The target is phenol hydroxylase from Gammaproteobacteria, possibly a single domain of it.

Target sequence: MMVNSNVESDEPIKQAHFVHVTGILKNKFVEFDYSIGTPTLYVELVLPFKQFRQFCIKHDVEELTTEQQHEVELDKLKWRHGQLD

Starting binder: SEEERRMREQFRRAVAEVIRAARRAGASEAEIERLRRELAQLGPIFEPAAEAIEQVVRRRGEIPPPMMSLRLHGPNFEITVYLNQ

Predicted complex (target, then binder):
């Protein structure tokens, strides 16, 4: 058994998984933004409530801090013209 | 998985288009390199996203129709990847 309990002092590969709930659809589905390492680089996903809960447990997700939420919101404002026609 | 492979292929095509558009808009080589690095950070997201999509597809009748595309966001891009039906 290789117990590597103290090499966690900043492993560069392991990144945090973030979730930010953005809405509920049809009282059945959770809309959320999912990112790894960098909250401003994310994908939009939709899952039913139970599957969303399981997803969060499986990936040990974290909620965005207030600071991170603000950063993401600022990025979204930059993109309100991102539909460049 | 097959879904993951399909998403990565469509993502690769979308990335190529984003880079070509940035060059047409006059982006510098430094800006292109930064954009590539940001896009590459989305790579780890595709496996969890594919798993989520596969779980929801298996529960037919509970999936909202909008899950036919992935919307990817970053500080310098916004991409829609369409999952072929």
């Amino acid at each position: 058994m290789m117990v590597n309990s103290n090499v966690e002092s900043d492993e560069p590969i392991k990144q945090a998984h973030f979730v930010h709930v953005t809405g509920i659809l049809k009282n059945k589905f959770v809309e959320f933004d999912y990112s790894i390492g960098t909250p401003t680089l994310y994908v939009e996903l939709v899952l039913p409530f139970k599957q969303f809960r399981q997803f969060c447990i499986k990936h040990d997700v974290e909620e965005l801090t207030t600071e991170q939420q603000h950063e993401v919101e600022l990025d979204k404002l930059k993109w309100r013209h991102g539909q460049l026609d | 998985s097959e879904e993951e492979r399909r998403m990565r292929e469509q993502f690769r095509r979308a990335v190529a288009e984003v880079i070509r558009a940035a060059r047409r808009a006059g982006a510098s080589e430094a800006e292109i390199e930064r954009l590539r690095r940001e896009l590459a950070q989305l790579g780890p997201i595709f496996e969890p996203a594919a798993e989520a999509i596969e779980q929801v597809v298996r529960r037919r009748g509970e999936i909202p129709p909008p899950m036919m595309s992935l919307r990817l966001h970053g500080p310098n891009f916004e991409i829609t990847v369409y999952l072929n039906q």

All structures and binding changes here are computed predictions, not measurements.

Relative to the reference (the best design so far, initially the starting binder), A52G with P64E and M67L is predicted to bind much worse. In the reference, helix residue A52 rests on target L47 and F55, loop residue P64 on target F29 and V46, and M67 on target V46. The variant has no reliable pose. Losing a methyl group and adding charge to a nonpolar patch could both hurt, but the effects cannot be separated.

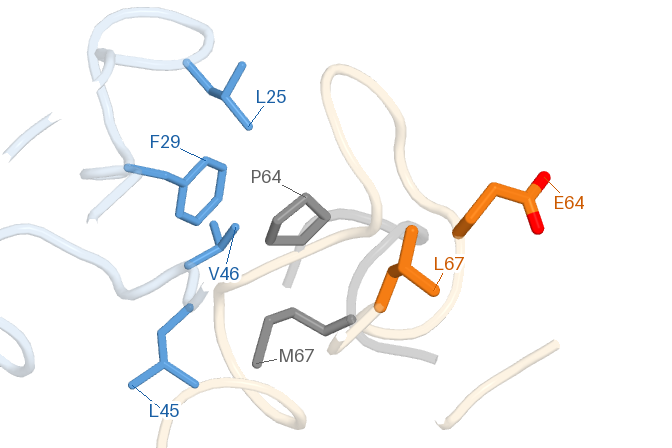
M67L and P64E near target L25, F29, L45 and V46, with old side chains gray, new ones orange and target residues blue. Dashes in these pictures mark polar contacts in a single prediction; the text follows the consensus of the predictions, so the two can differ.

For this binder, G74Y is predicted to hinder binding. G74, in the first strand, only grazes target T40, L41 and W79, and with tyrosine the binder cannot be placed confidently. The ring may not fit, or the backbone may need glycine's flexibility.

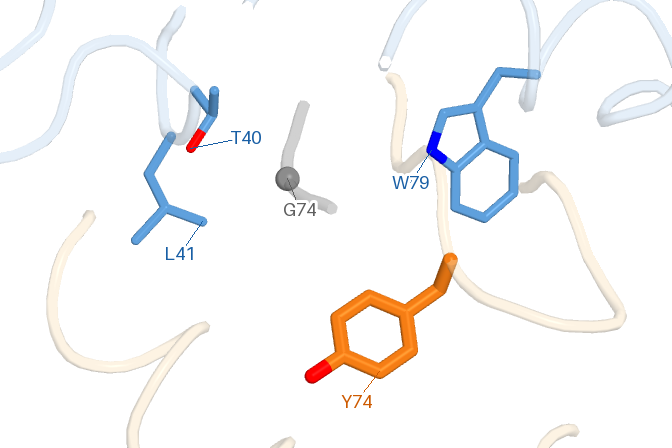
G74Y, overlaid on the reference pose, beside target T40, L41 and W79.

The variant combining I45L, L70R and E78D is computed to destabilize binding. Helix residue I45 sits against target Y34, I36 and V43, while strand residues L70 and E78 meet target V43 and W79, respectively. No dependable pose emerges. Arginine beside a nonpolar valine is one suspect, though it is not tested alone.

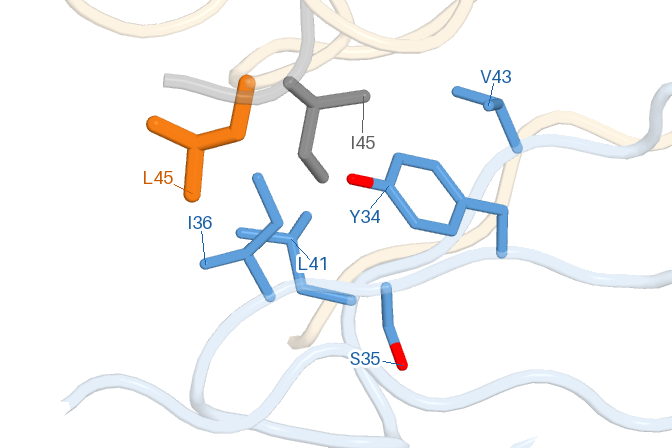
I45L among target Y34, S35, I36, L41 and V43.

Compared with the reference, E62M with L72I and G74Y is expected to bind much worse. Loop residue E62 has no steady partner, and strand residue L72 lies on target V43. The pose is again uncertain. G74Y is already unfavorable alone, and the other mutations may add to the damage.

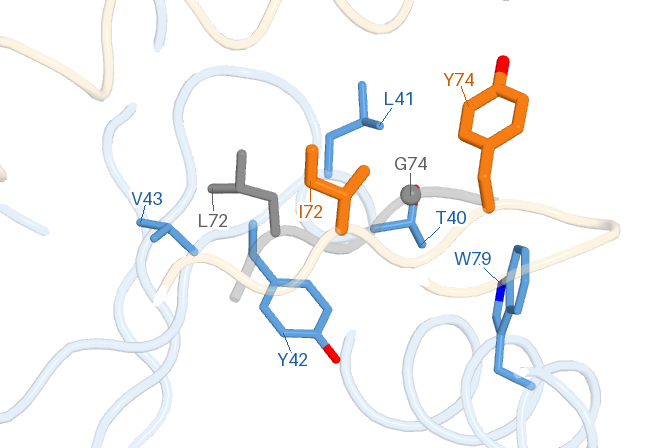
G74Y and L72I, overlaid on the reference pose, near target T40, L41, Y42, V43 and W79.

Together, A50L, P64I and N76G are predicted to help binding greatly, and this variant becomes the reference. I64 keeps proline's contact with target F29 but not with V46. Helix position 50 has no steady target contact before or after, and loop position 76 still just brushes target W79. Elsewhere, binder A49 gains target V43 and P75 gains target W79, while F77 and E78 lose their packing and E78 nears the like-charged target E44. These shifts neither clearly explain the gain nor single out a mutation.

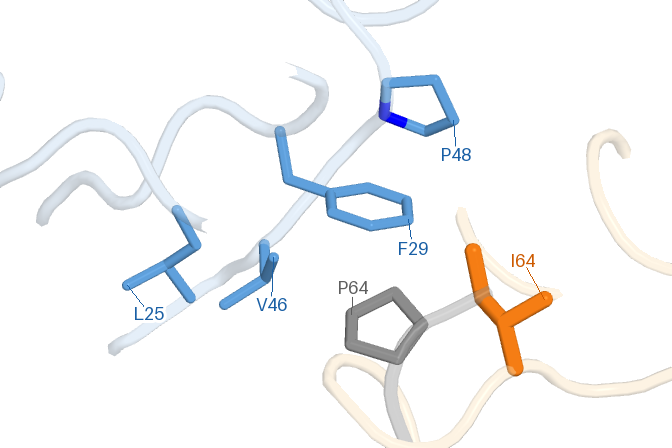
P64I near target L25, F29, V46 and P48.

The next variant, with I45T, I53M and G74E, comes out as strongly destabilizing in the model. In the reference, I45 covers target Y34, S35, I36, Y42 and V43, helix residue I53 meets target L45, and G74 skims target T40 and L41. The variant finds no convincing pose. A smaller, polar threonine may suit that largely nonpolar patch poorly, though glycine 74 is also lost again.

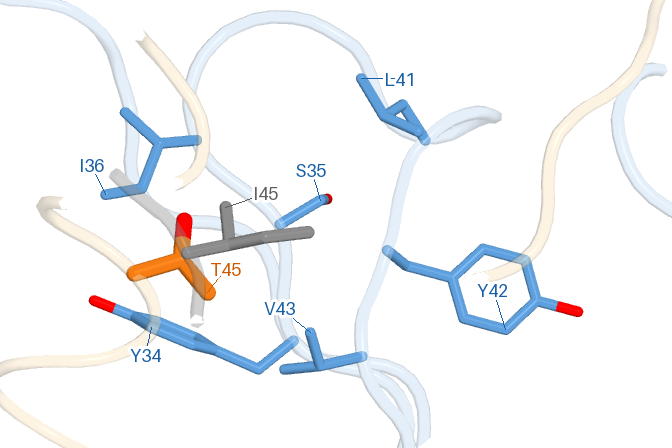
I45T among target Y34, S35, I36, L41, Y42 and V43.

Relative to the reference, P44L is predicted to bind better, and it is carried forward. Proline barely reaches target I36, and leucine only lightly touches target Q15 and I36. However, binder Q41 gains hydrogen bonds to target Q15 and the backbone of target I36, and binder E78 no longer crowds target E44. The benefit may be indirect, with leucine settling the helix so that Q41 can reach its partners.

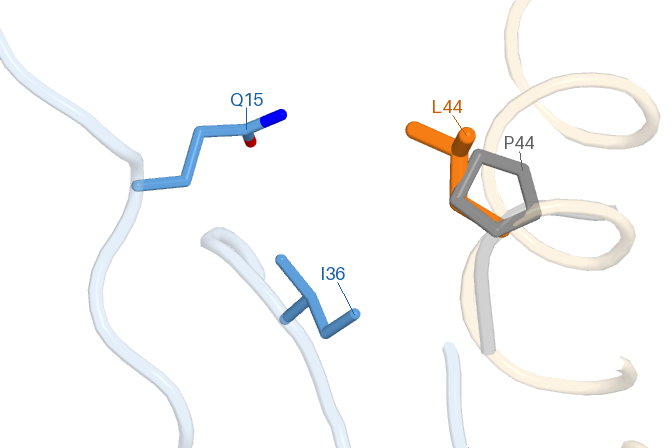
P44L beside target Q15 and I36.

For this binder, combining E38R, P48R and R71G is expected to hinder binding severely. In the reference helix, E38 lies against target L41, and P48 against target Y34 and H59. R71 pairs its backbone with target E44 and forms a salt bridge to it. The variant's placement is unreliable. Glycine cannot make that bridge and favors strands poorly, but either new arginine could also contribute.

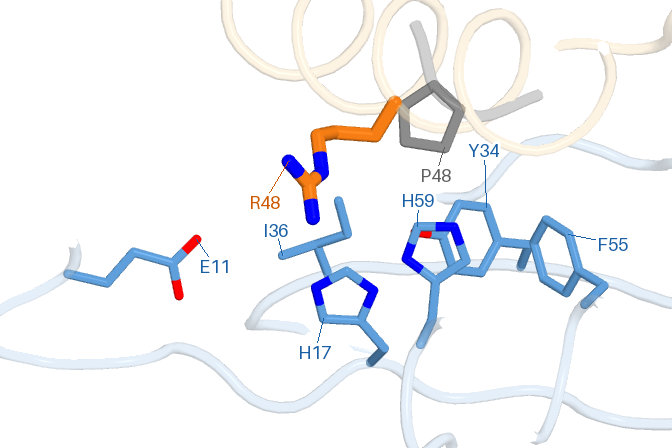
P48R near target E11, H17, Y34, I36, F55 and H59.

The L44N variant is predicted to be strongly destabilizing for binding. Asparagine loses leucine's light touch on target Q15 and I36, and the pose shifts. Binder E38 and Q41 come off target L41, which binder F77 now meets, and Q41 loses its bond to the target I36 backbone. Asparagine, like proline, is a poor helix former, which may explain why leucine does best here.

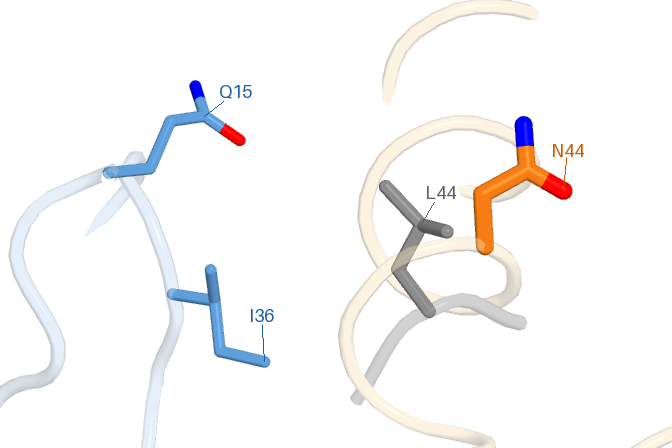
L44N beside target Q15 and I36.

Against the reference, P48V is computed to bind about the same, so proline stays. Valine keeps target Y34 and H59 and adds target F55, but other contacts slip, including a salt bridge between binder E62 and target K28. The site seems to accept either compact nonpolar residue.

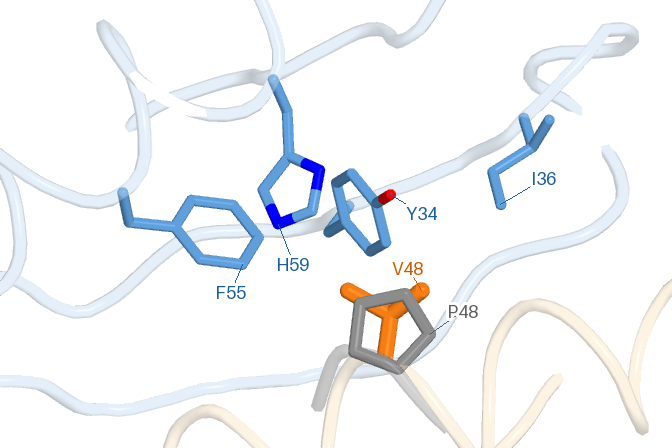
P48V among target Y34, I36, F55 and H59.

In this binder, L70F is predicted to hinder binding greatly. Phenylalanine rests on target V43 as leucine does, but binder A49 loses that valine and binder E62 loses target K28 and F29. The larger ring may disturb how the binder's helix and strand share V43.

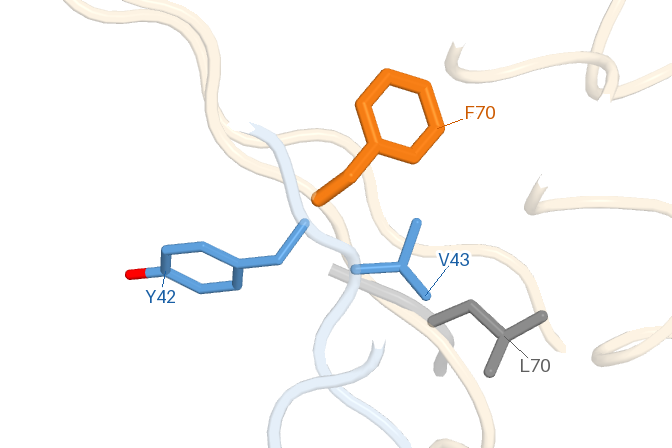
L70F, with the two binders superposed, beside target Y42 and V43.

The variant carrying Q41Y is modelled as destabilizing for binding. Tyrosine keeps glutamine's hydrogen bonds to target Q15 and the I36 backbone, stays on target L41 and adds packing on target I36. Farther away, binder E62 loses target K28 and F29, and binder I64 loses target L25. The local contacts do not explain the decline, though the ring may displace the binder slightly.

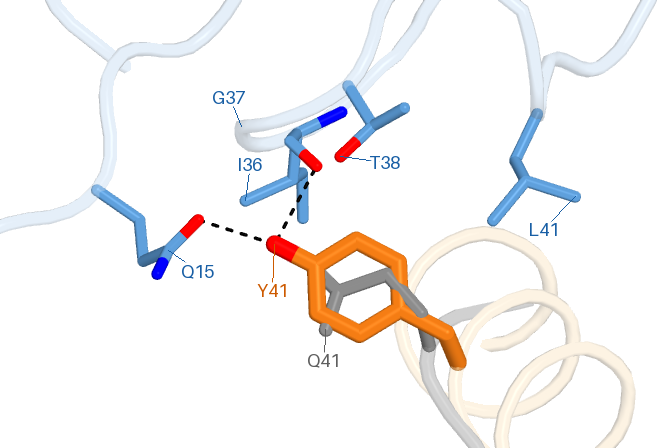
Q41Y near target Q15, I36, G37, T38 and L41.

Relative to the reference, I45L alone is predicted to bind worse. Leucine still covers target Y34, S35, I36 and V43, trading target L41 for Y42. Binder P66 gains target V46, but binder A49, I53 and I64 lose target V43, L45 and L25, respectively. Since the two side chains are the same size, isoleucine's branching near the backbone probably fits this patch better.

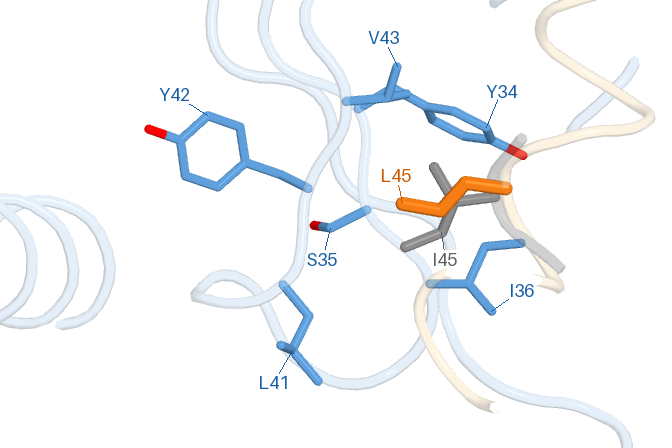
I45L among target Y34, S35, I36, L41, Y42 and V43.

For this binder, P48F with E51Q and L70E is computed to hinder binding severely. F48 adds target H17 and I36 to proline's contacts. However, neutral Q51 on the binder gives up glutamate's salt bridge to target K58, and E70 only skims target V43, E44 and L45 where leucine sat on V43. The lost bridge and an acid near target E44 plausibly both cost something, while the ring's own effect is unknown.

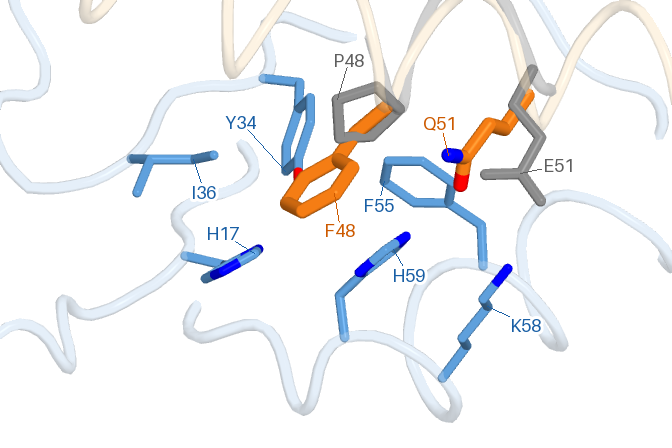
P48F and E51Q near target H17, Y34, I36, F55, K58 and H59.

The H73Q variant is strongly destabilizing for predicted binding. At this strand position, glutamine keeps the backbone pairing and packing with target Y42 and the hydrogen bond to target E44, but no longer packs against E44. Binder E62 and I64 also lose loop contacts. Histidine's flat ring may supply a fit that hydrogen bonding alone cannot.

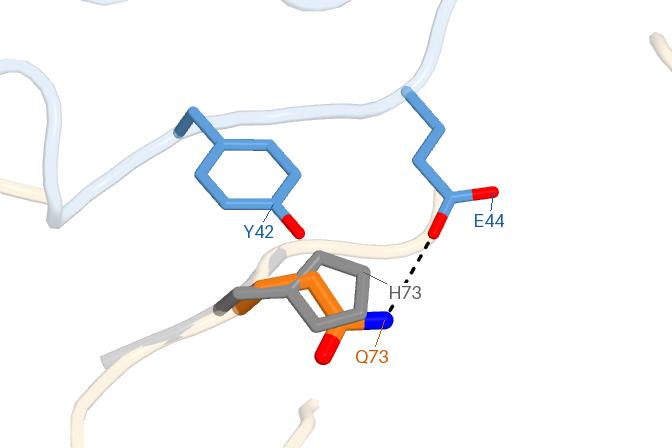
H73Q beside target Y42 and E44.

Compared with the reference, A52S is expected to bind much worse. Serine touches target L47 and F55 just as alanine does, while binder E62 loses target K28 and F29 and binder I64 loses target L25. A hydroxyl between two nonpolar side chains likely gives up water without finding a good partner.

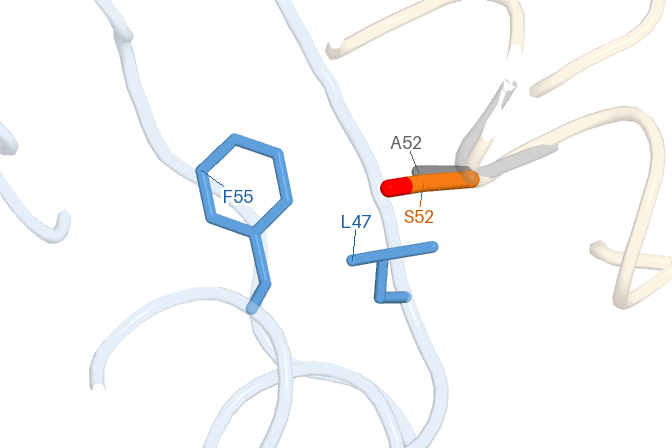
A52S against target L47 and F55.

Taken together, I64T, R71Y and L72N are predicted to hinder binding greatly. In the reference, I64 lies on target L25, K26 and F29, R71 pairs with target E44, and L72 covers target V43. The pose shifts and none of the replacements holds a steady contact. Losing two nonpolar side chains and a salt bridge at once leaves the individual costs unclear.

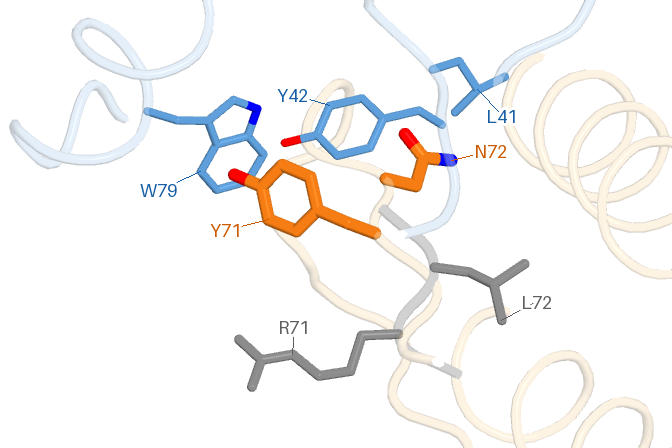
R71Y and L72N, with the two binders superposed, near target L41, Y42 and W79.

The I53L variant is roughly neutral for predicted binding and is not kept. Isoleucine packs against target L45, whereas leucine only brushes target L47, suggesting that this contact is not critical.

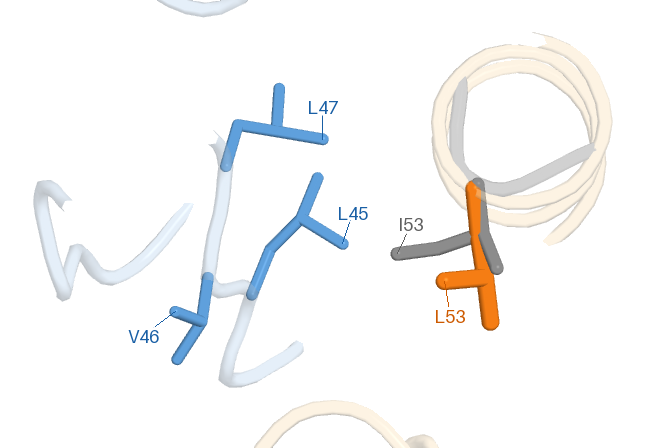
I53L near target L45, V46 and L47.

The best design overall carries P44L, A50L, P64I and N76G. It has a confidently modelled interface and is predicted to bind much better than the starting binder.

Final binder: SEEERRMREQFRRAVAEVIRAARRAGASEAEIERLRRELAQLGLIFEPALEAIEQVVRRRGEIIPPMMSLRLHGPGFEITVYLNQ

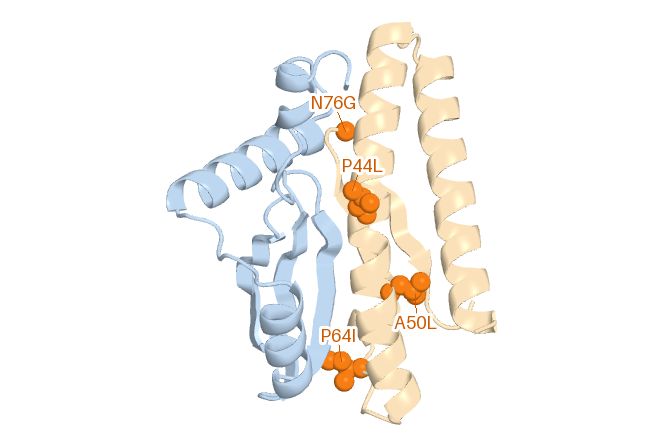
The final complex, with the target pale blue, the binder pale orange and side chains that differ from the start as orange spheres.

Against this target, the predictions favor a helix and a strand that share the nonpolar surface around target V43. On the binder's helix, they favor glutamine at 41 for hydrogen bonding, leucine at 44, isoleucine at 45 against target Y34 and I36, and alanine at 52 against target L47 and F55. Position 48 accepts proline or valine, and 53 accepts isoleucine or leucine. On the strand, they favor leucine at 70, histidine at 73 against target Y42 and E44, and glycine at 74.

Support is less direct for binder L72, for I64 on target L25 and F29, and for the salt bridges from binder E51, E62 and R71 to target K58, K28 and E44, because none is changed alone. The predictions disfavor aromatic rings at binder positions 41, 70 and 74, small polar residues at 44 and 52, and even the conservative swaps I45L and H73Q.